# Fitting a three-helix minibinder to RuvA

The surface covered by this binder consisted mostly of two patches. One offered threonine side chains and exposed backbone groups for hydrogen bonding, while the other was rich in leucine and edged with basic residues. Both belong to the Holliday junction branch migration complex subunit RuvA from Chloroflexota.

Target sequence: MMYAWIGGRVAWVEEDSLVIVPATGSAAGGLGMRIRVLPDLLASAREDEHLELFLHHITREDAELLVGFQTRDEERLFATLLDVSGVGPKVALALLATHGAQGLRRALVDGNEEHLATAPGVGRRLAARIIVELRERMARDARTEGDGEAGRSRDGDLEAALRSLGFPTREARALVASVNADRELASAPLTDRLRAALKERGA

Starting binder, 79 residues: SMEGVNLKTLSIMGHIQNLTRAYGLKEEAKEVRKLRREFIKNFLGEDDKKVREVLEKAKALEKKVIKLVEKKKAEAENA

Predicted starting complex, target first:
Amino acid sequence: MMYAWIGGRVAWVEEDSLVIVPATGSAAGGLGMRIRVLPDLLASAREDEHLELFLHHITREDAELLVGFQTRDEERLFATLLDVSGVGPKVALALLATHGAQGLRRALVDGNEEHLATAPGVGRRLAARIIVELRERMARDARTEGDGEAGRSRDGDLEAALRSLGFPTREARALVASVNADRELASAPLTDRLRAALKERGA
Amino acid sequence: SMEGVNLKTLSIMGHIQNLTRAYGLKEEAKEVRKLRREFIKNFLGEDDKKVREVLEKAKALEKKVIKLVEKKKAEAENA
């Protein structure tokens, strides 16, 4: 993959995409990158805002597409979904938009076809195929994730919880960073960290 | 455990919100936003009984939303 990450300014917002200019100092090197994003980011993004996205570059017969995600986990899951026959970019994005990365992994591990099939463009036959092809991979990833990156997994869990309550991803990440600045909260259970985040917002 | 109750409630409300956006279910989107406010209030107040009541409301709303999604998918298939 040639394009893996971008940090830059939102130049403008389109129906399903952001155009981002990399954060360089000079206009002489300007380049607008059109990046398709998930609905949550699209709804919260504003012109001139700085964003950092993990990229997945897709080359098709008659087009190229950049897809951007606010977490590496989302990007990895998107790439994994594309490995399944019958799952293209539109369906993979619909699955992530409907379930979130954590919810999608859980539905796959649990073999929950009916849950998966709630996503637009996903029928029962396709949901069953996705489960058959990805269930063991998801279960394996869950085991190895627990071994190596506990701190990062905990940040992802808090971010997901805040997004479940309707917080835009940018705001959720700011709250996670604020909670992590307190060493005692950084090591606390998820519910204590969530409570602290919600109290800070209300202040 | 209340950690499990809290996580389940959050997961269900998130799923509802995403479905209401995907299928244009505006009234149900208002209902889940009300549940989110109710959850935040009772979670911060450490009212475990009330949080469990929000979980049950969220489960009920999810069932309603899934039926609406099934109707919308069936209508699109037959159109």
């Amino acid at each position: 993959m040639m394009y893996a990450w971008i940090g830059g300014r939102v130049a403008w917002v389109e129906e399903d995409s952001l155009v981002i200019v990399p954060a360089t100092g000079s206009a002489a090197g300007g380049l607008g990158m059109r990046i398709r994003v998930l609905p949550d980011l699209l709804a919260s993004a504003r012109e001139d805002e700085h964003l950092e996205l993990f990229l997945h570059h897709i080359t098709r017969e008659d087009a190229e597409l950049l897809v951007g995600f606010q977490t590496r986990d989302e990007e990895r899951l998107f790439a994994t979904l594309l490995d399944v026959s019958g799952v293209g970019p539109k369906v993979a994005l619909a699955l992530l938009a409907t379930h979130g990365a954590q919810g999608l992994r859980r539905a796959l591990v649990d073999g929950n076809e009916e849950h998966l099939a709630t996503a637009p463009g996903v029928g029962r036959r396709l949901a069953a195929r996705i489960i058959v092809e990805l269930r063991e991979r998801m279960a394996r990833d869950a085991r190895t994730e627990g071994d190596g990156e506990a701190g990062r997994s905990r940040d992802g869990d808090l971010e997901a919880a805040l997004r479940s309550l309707g917080f835009p991803t940018r705001e959720a990440r700011a709250l996670v960073a604020s909670v992590n600045a307190d060493r005692e909260l950084a090591s606390a259970p998820l519910t204590d960290r969530l409570r602290a985040a919600l109290k800070e917002r209300g202040a | 455990s209340m950690e499990g109750v809290n996580l389940k409630t959050l997961s269900i409300m998130g799923h509802i919100q995403n479905l209401t956006r995907a299928y244009g279910l505006k009234e149900e989107a208002k209902e889940v936003r009300k549940l989110r406010r109710e959850f935040i209030k009772n979670f911060l107040g450490e009212d475990d009984k009330k949080v469990r009541e929000v979980l049950e409301k969220a489960k009920a709303l999810e069932k309603k939303v899934i039926k609406l999604v099934e109707k919308k998918k069936a209508e699109a298939e037959n159109a």

All structures and binding outcomes here were predicted by computation, and none was measured.

In the starting model, the binder's first helix spanned both patches. Its second helix lay against the target's Leu165 and Leu198, and its third passed over the region around the target's Thr118. Each step made one mutation in the current lead, meaning the best design up to that point, and was judged against it.

## The second helix and the start of the first

In step 1, the K34E variant was predicted to bind on par with the starting design. Neither lysine nor glutamate at this second-helix position made a lasting contact with RuvA, which probably explains why reversing the charge mattered so little. Lys34 stayed.

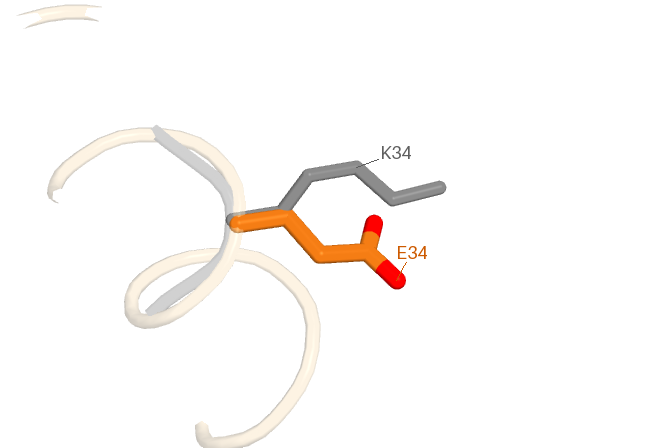
K34E, with the old side chain in gray and the new one in orange; target residues are blue in close-ups, but none is near enough to appear here. Dashes in these pictures mark polar contacts in a single prediction; the discussion ignores those that don't recur across predictions.

In step 2, R36Q raised predicted binding and was carried forward. Like the arginine before it, this second-helix glutamine hydrogen-bonded to the backbone of the target's Ser164 and rested against Leu165. Elsewhere, the binder's Gln17 gained a hydrogen bond to the backbone of the target's Arg163, while binder residues Leu10 and Ala22 lost contact with the target's Ala161 and Pro120, respectively. A shorter, neutral donor may fit more comfortably near the positive Arg163, although the benefit could also have come from the new Gln17 bond.

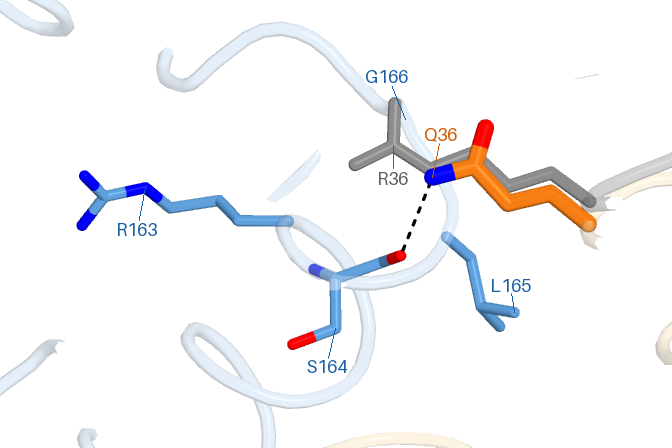
R36Q beside the target's Arg163, Ser164, Leu165 and Gly166.

Step 3 introduced L7F, and the computed outcome was no change in binding. Early in the first helix, leucine had only grazed the target's Leu190, whereas phenylalanine settled against it. The added hydrophobic contact brought no evident advantage, and the mutation was left behind.

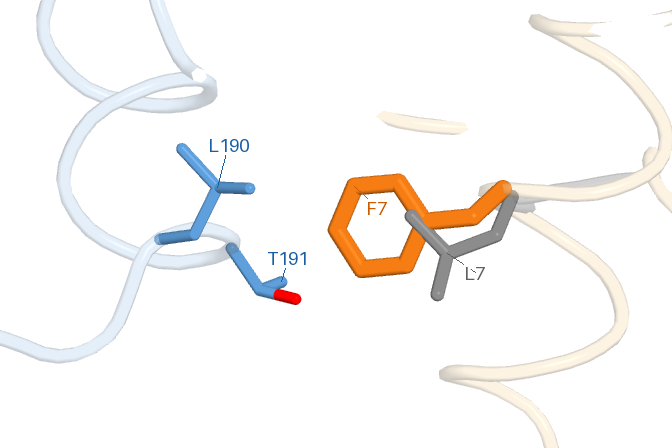
L7F near the target's Leu190 and Thr191.

The Q36L variant of step 4 was expected to bind more weakly than the current lead. Leucine preserved the contact with the target's Leu165, but its side chain could not hydrogen-bond to the Ser164 backbone. The binder also lost its Gln17 bond, the salt bridge from its Arg21 to the target's Asp40, and the contact of its Ile40 with the target's Leu198, although its Leu7 now reached the target's Leu190. Position 36 thus seemed to need a hydrogen-bond donor as well as packing, so glutamine remained.

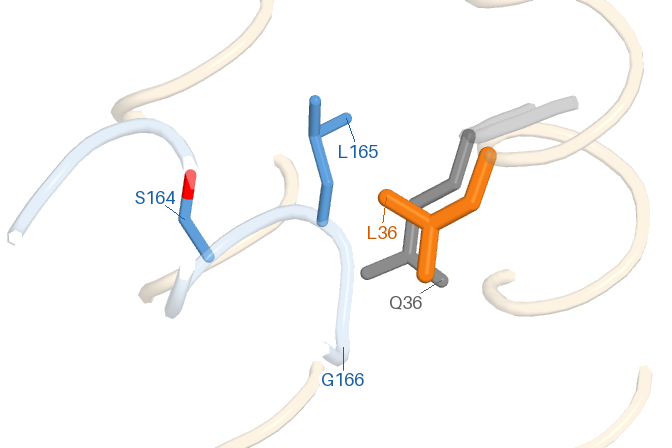
Q36L with the target's Ser164, Leu165 and Gly166.

## Around the leucine-rich patch

At step 5, E3H kept modelled binding steady and was not adopted. Close to the binder's N-terminus, glutamate and histidine alike merely brushed the target's Thr191. A distant contact between the binder's Ile66 and the target's Thr118 disappeared at no apparent cost.

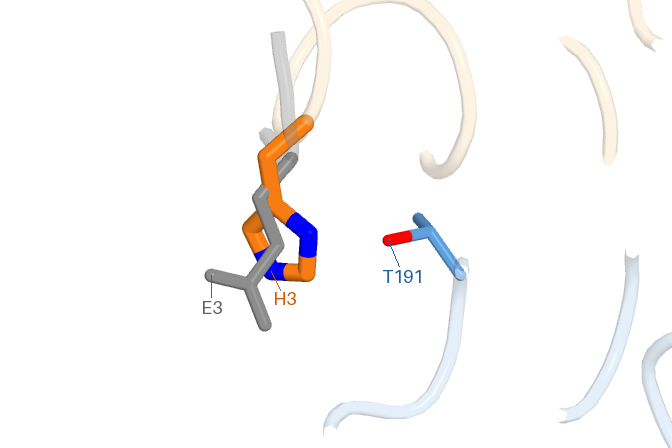
E3H next to the target's Thr191.

Step 6 brought in E46Y, with no change in predicted binding. In the loop after the binder's second helix, both side chains leaned on the target's Arg195. Glutamate can complement arginine's charge and tyrosine can stack against it, but neither appeared to be preferred here. The current lead kept Glu46.

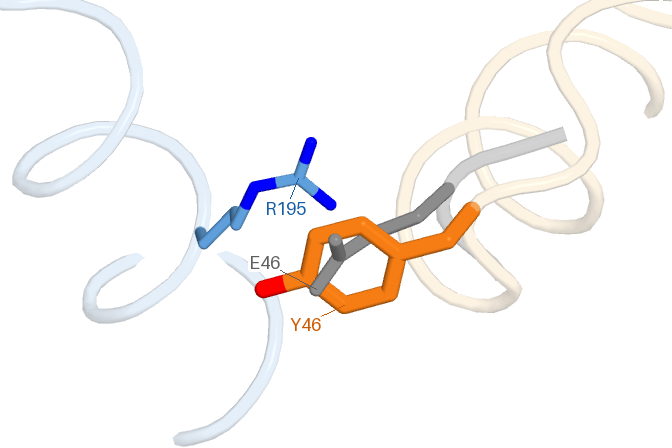
E46Y alongside the target's Arg195.

In step 7, the L10F variant was predicted to match the current lead. This first-helix leucine had touched the target's Ser164 and Leu165, while phenylalanine kept Leu165 and exchanged Ser164 for Ala161 and Leu194. The trade was apparently even, and Leu10 stayed.

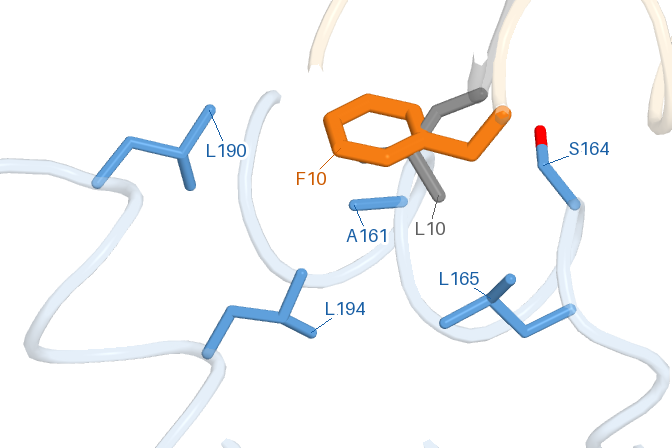
L10F among the target's Ala161, Ser164, Leu165, Leu190 and Leu194.

## Along the third helix

In step 8, I66H left computed binding level and was set aside. Isoleucine and histidine both lay against the target's Thr118, suggesting that this contact tolerated a polar ring as readily as a branched hydrocarbon.

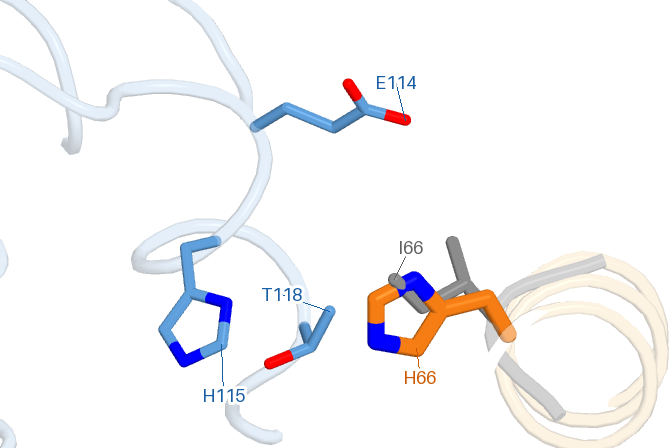
I66H with the target's Glu114, His115 and Thr118.

The mutation in step 9 was E70I, and the prediction was again unchanged binding. The binder's glutamate had sat near another negative charge, the target's Glu114, and isoleucine replaced that pairing with a packing contact. Removing like charges often helps, but water may already have screened this pair. Glu70 was retained.

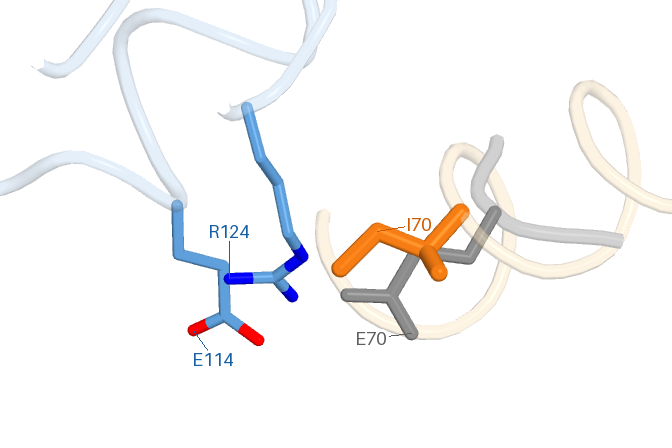
E70I near the target's Glu114 and Arg124.

The E62Q variant of step 10 was predicted to bind more strongly and became the current lead. Glutamate and glutamine both made only glancing contact with the target's His115, so the contacts did not explain the gain. Since the mutation removed a negative charge while largely preserving shape, a longer-range electrostatic effect is one possibility.

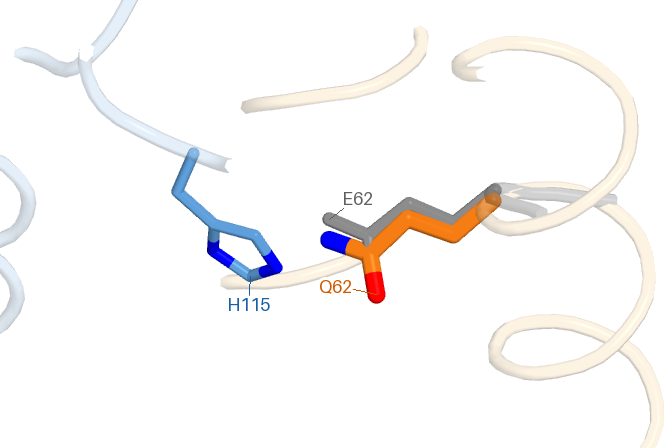
E62Q beside the target's His115.

## The middle of the first helix

At step 11, L10S held predicted binding steady. The small serine still touched the target's Leu165 but gave up leucine's packing against Ser164. Meanwhile, the binder's Leu7 gained contact with the target's Leu190, and the binder's His15 lost contact with the target's His99. The mutation was not kept.

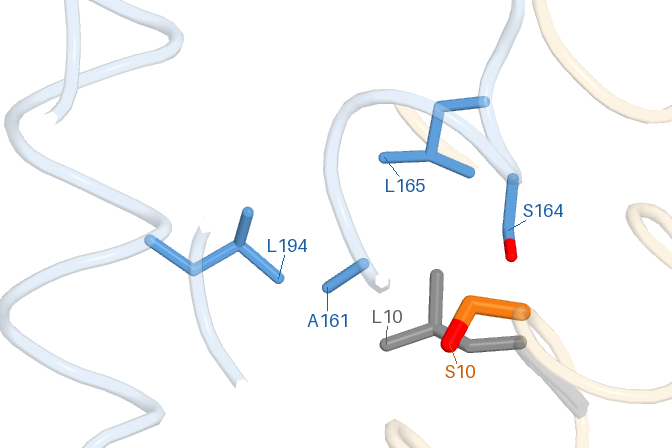
L10S with the target's Ala161, Ser164, Leu165 and Leu194.

Step 12 applied L10F again, now with Gln62 present, and computed binding did not move. As before, the ring reached the target's Ala161, Leu165 and Leu194, where leucine had met Ser164 and Leu165. With serine, leucine and phenylalanine faring alike, position 10 looked tolerant of size despite lying in the interface. It remained leucine.

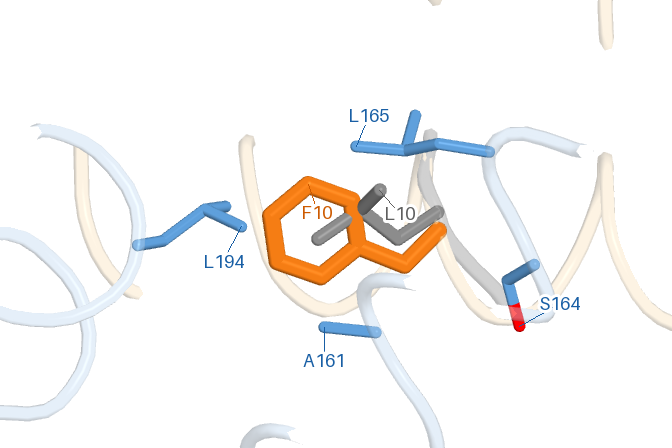
L10F facing the target's Ala161, Ser164, Leu165 and Leu194.

In step 13, the G14H variant was expected to bind about as well as the current lead. Glycine had scarcely reached the target's Ser164, and histidine supplied a side chain that rested on it. There seemed to be room for the ring but little reward for filling the space, so Gly14 stayed.

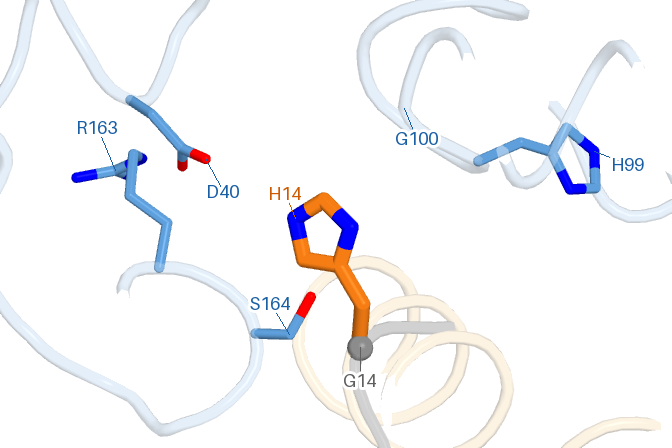
G14H amid the target's Asp40, His99, Gly100, Arg163 and Ser164.

In step 14, S11L strengthened predicted binding and joined the current lead. The binder's Ser11 had hydrogen-bonded to the target's Arg106 in the starting model, but by now it had no consistent partner. Leucine packed against the target's Gln102, and the binder's His15, one turn along, regained contact with the target's Thr98. The carbon portion of a glutamine can support hydrophobic packing, and leucine also favors a helix more than serine does. Either effect may have contributed.

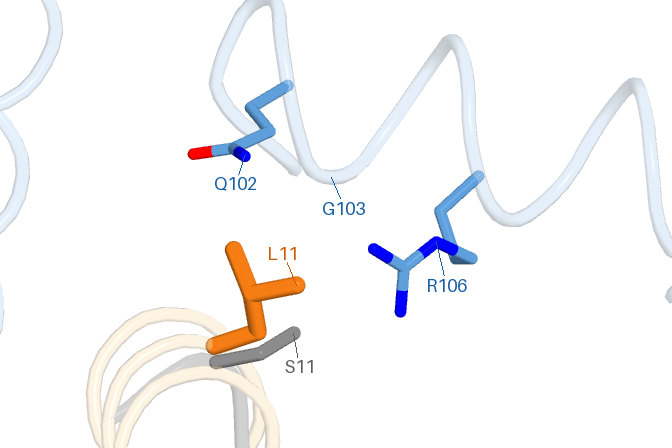
S11L with the target's Gln102, Gly103 and Arg106.

## Beside the target's loops

Step 15 introduced Y23L, and the outcome was a large decline in predicted binding. Near the end of the first helix, tyrosine had hydrogen-bonded to the backbone of the target's Thr118 and lain against Pro120. Leucine held no stable contact, and the binder's His15 also lost touch with the target's His99. Aromatic rings pack well against proline, and leucine probably failed as a substitute because it lacked the ring, the hydroxyl and the reach. This single swap could not separate those contributions. Tyr23 stayed.

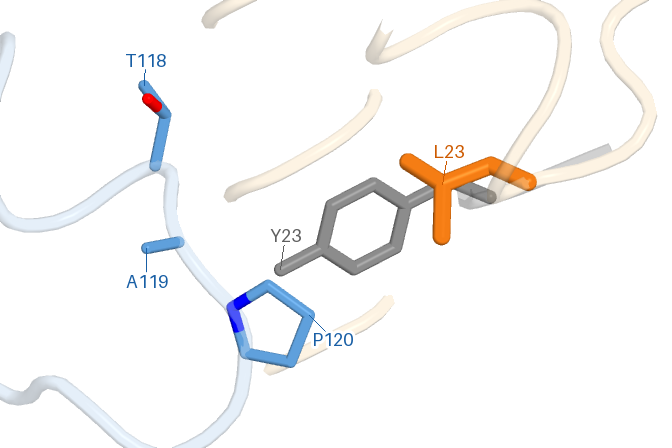
Y23L beside the target's Thr118, Ala119 and Pro120.

The I40F variant of step 16 was modelled as a weaker binder than the current lead and was dropped. From the second helix, isoleucine had touched the target's Leu165, Phe167 and Leu198. Phenylalanine kept the latter two but lost Leu165, suggesting that a broad, flat ring fitted this hydrophobic spot less well than a compact, branched side chain.

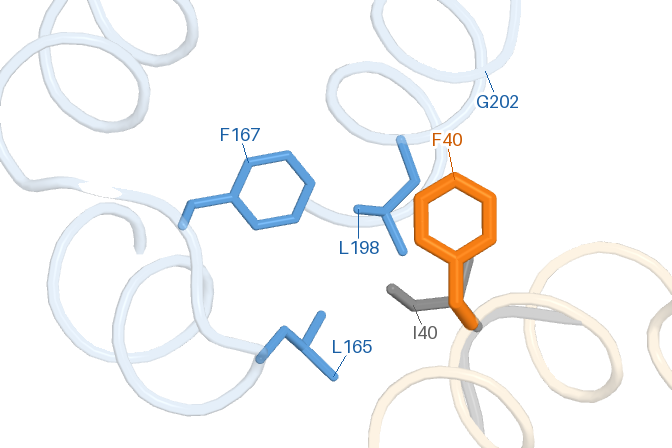
I40F among the target's Leu165, Phe167, Leu198 and Gly202.

## The whole interface

The best design overall carried S11L+R36Q+E62Q and was predicted to bind far better than the start.

Final binder: SMEGVNLKTLLIMGHIQNLTRAYGLKEEAKEVRKLQREFIKNFLGEDDKKVREVLEKAKALQKKVIKLVEKKKAEAENA

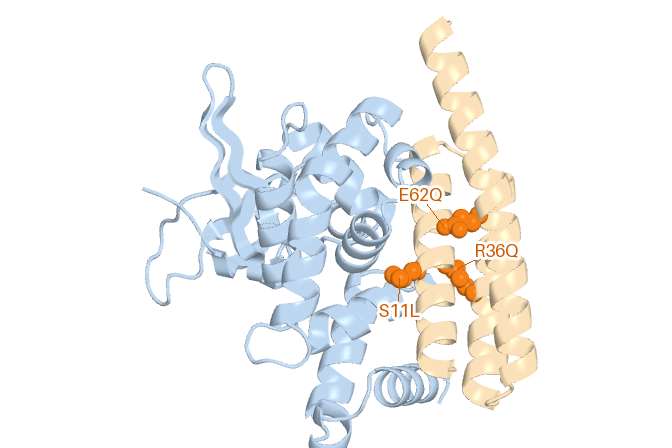
The final complex, with RuvA in pale blue, the binder in pale orange and the side chains of S11L+R36Q+E62Q as orange spheres.

At the threonine patch, the predictions favored a binder that hydrogen-bonded to RuvA's backbone. The clearest case was the binder's Tyr23, which combined such a bond with packing against the target's Pro120. Binder residues Asn18 and Lys73 also bonded to backbone, His15 and Leu19 covered the threonines, and Arg21 paired with the target's Asp40, though none of these was varied. Nearby, leucine was preferred to serine at binder position 11, and glutamine to glutamate at 62.

At the leucine-rich patch, the predictions favored a neutral hydrogen-bond donor, glutamine, at binder position 36 and a compact hydrophobic residue, isoleucine, at 40. The binder's untested Phe39, Phe43 and Leu44 extended that packing. Extra bulk at binder positions 7, 10 and 14 brought no predicted gain, nor did the charge changes at 3, 34, 46 and 70. The changes to avoid, according to the models, were replacing the hydrogen-bonding side chains at 23 or 36 with leucine and putting a large ring at 40.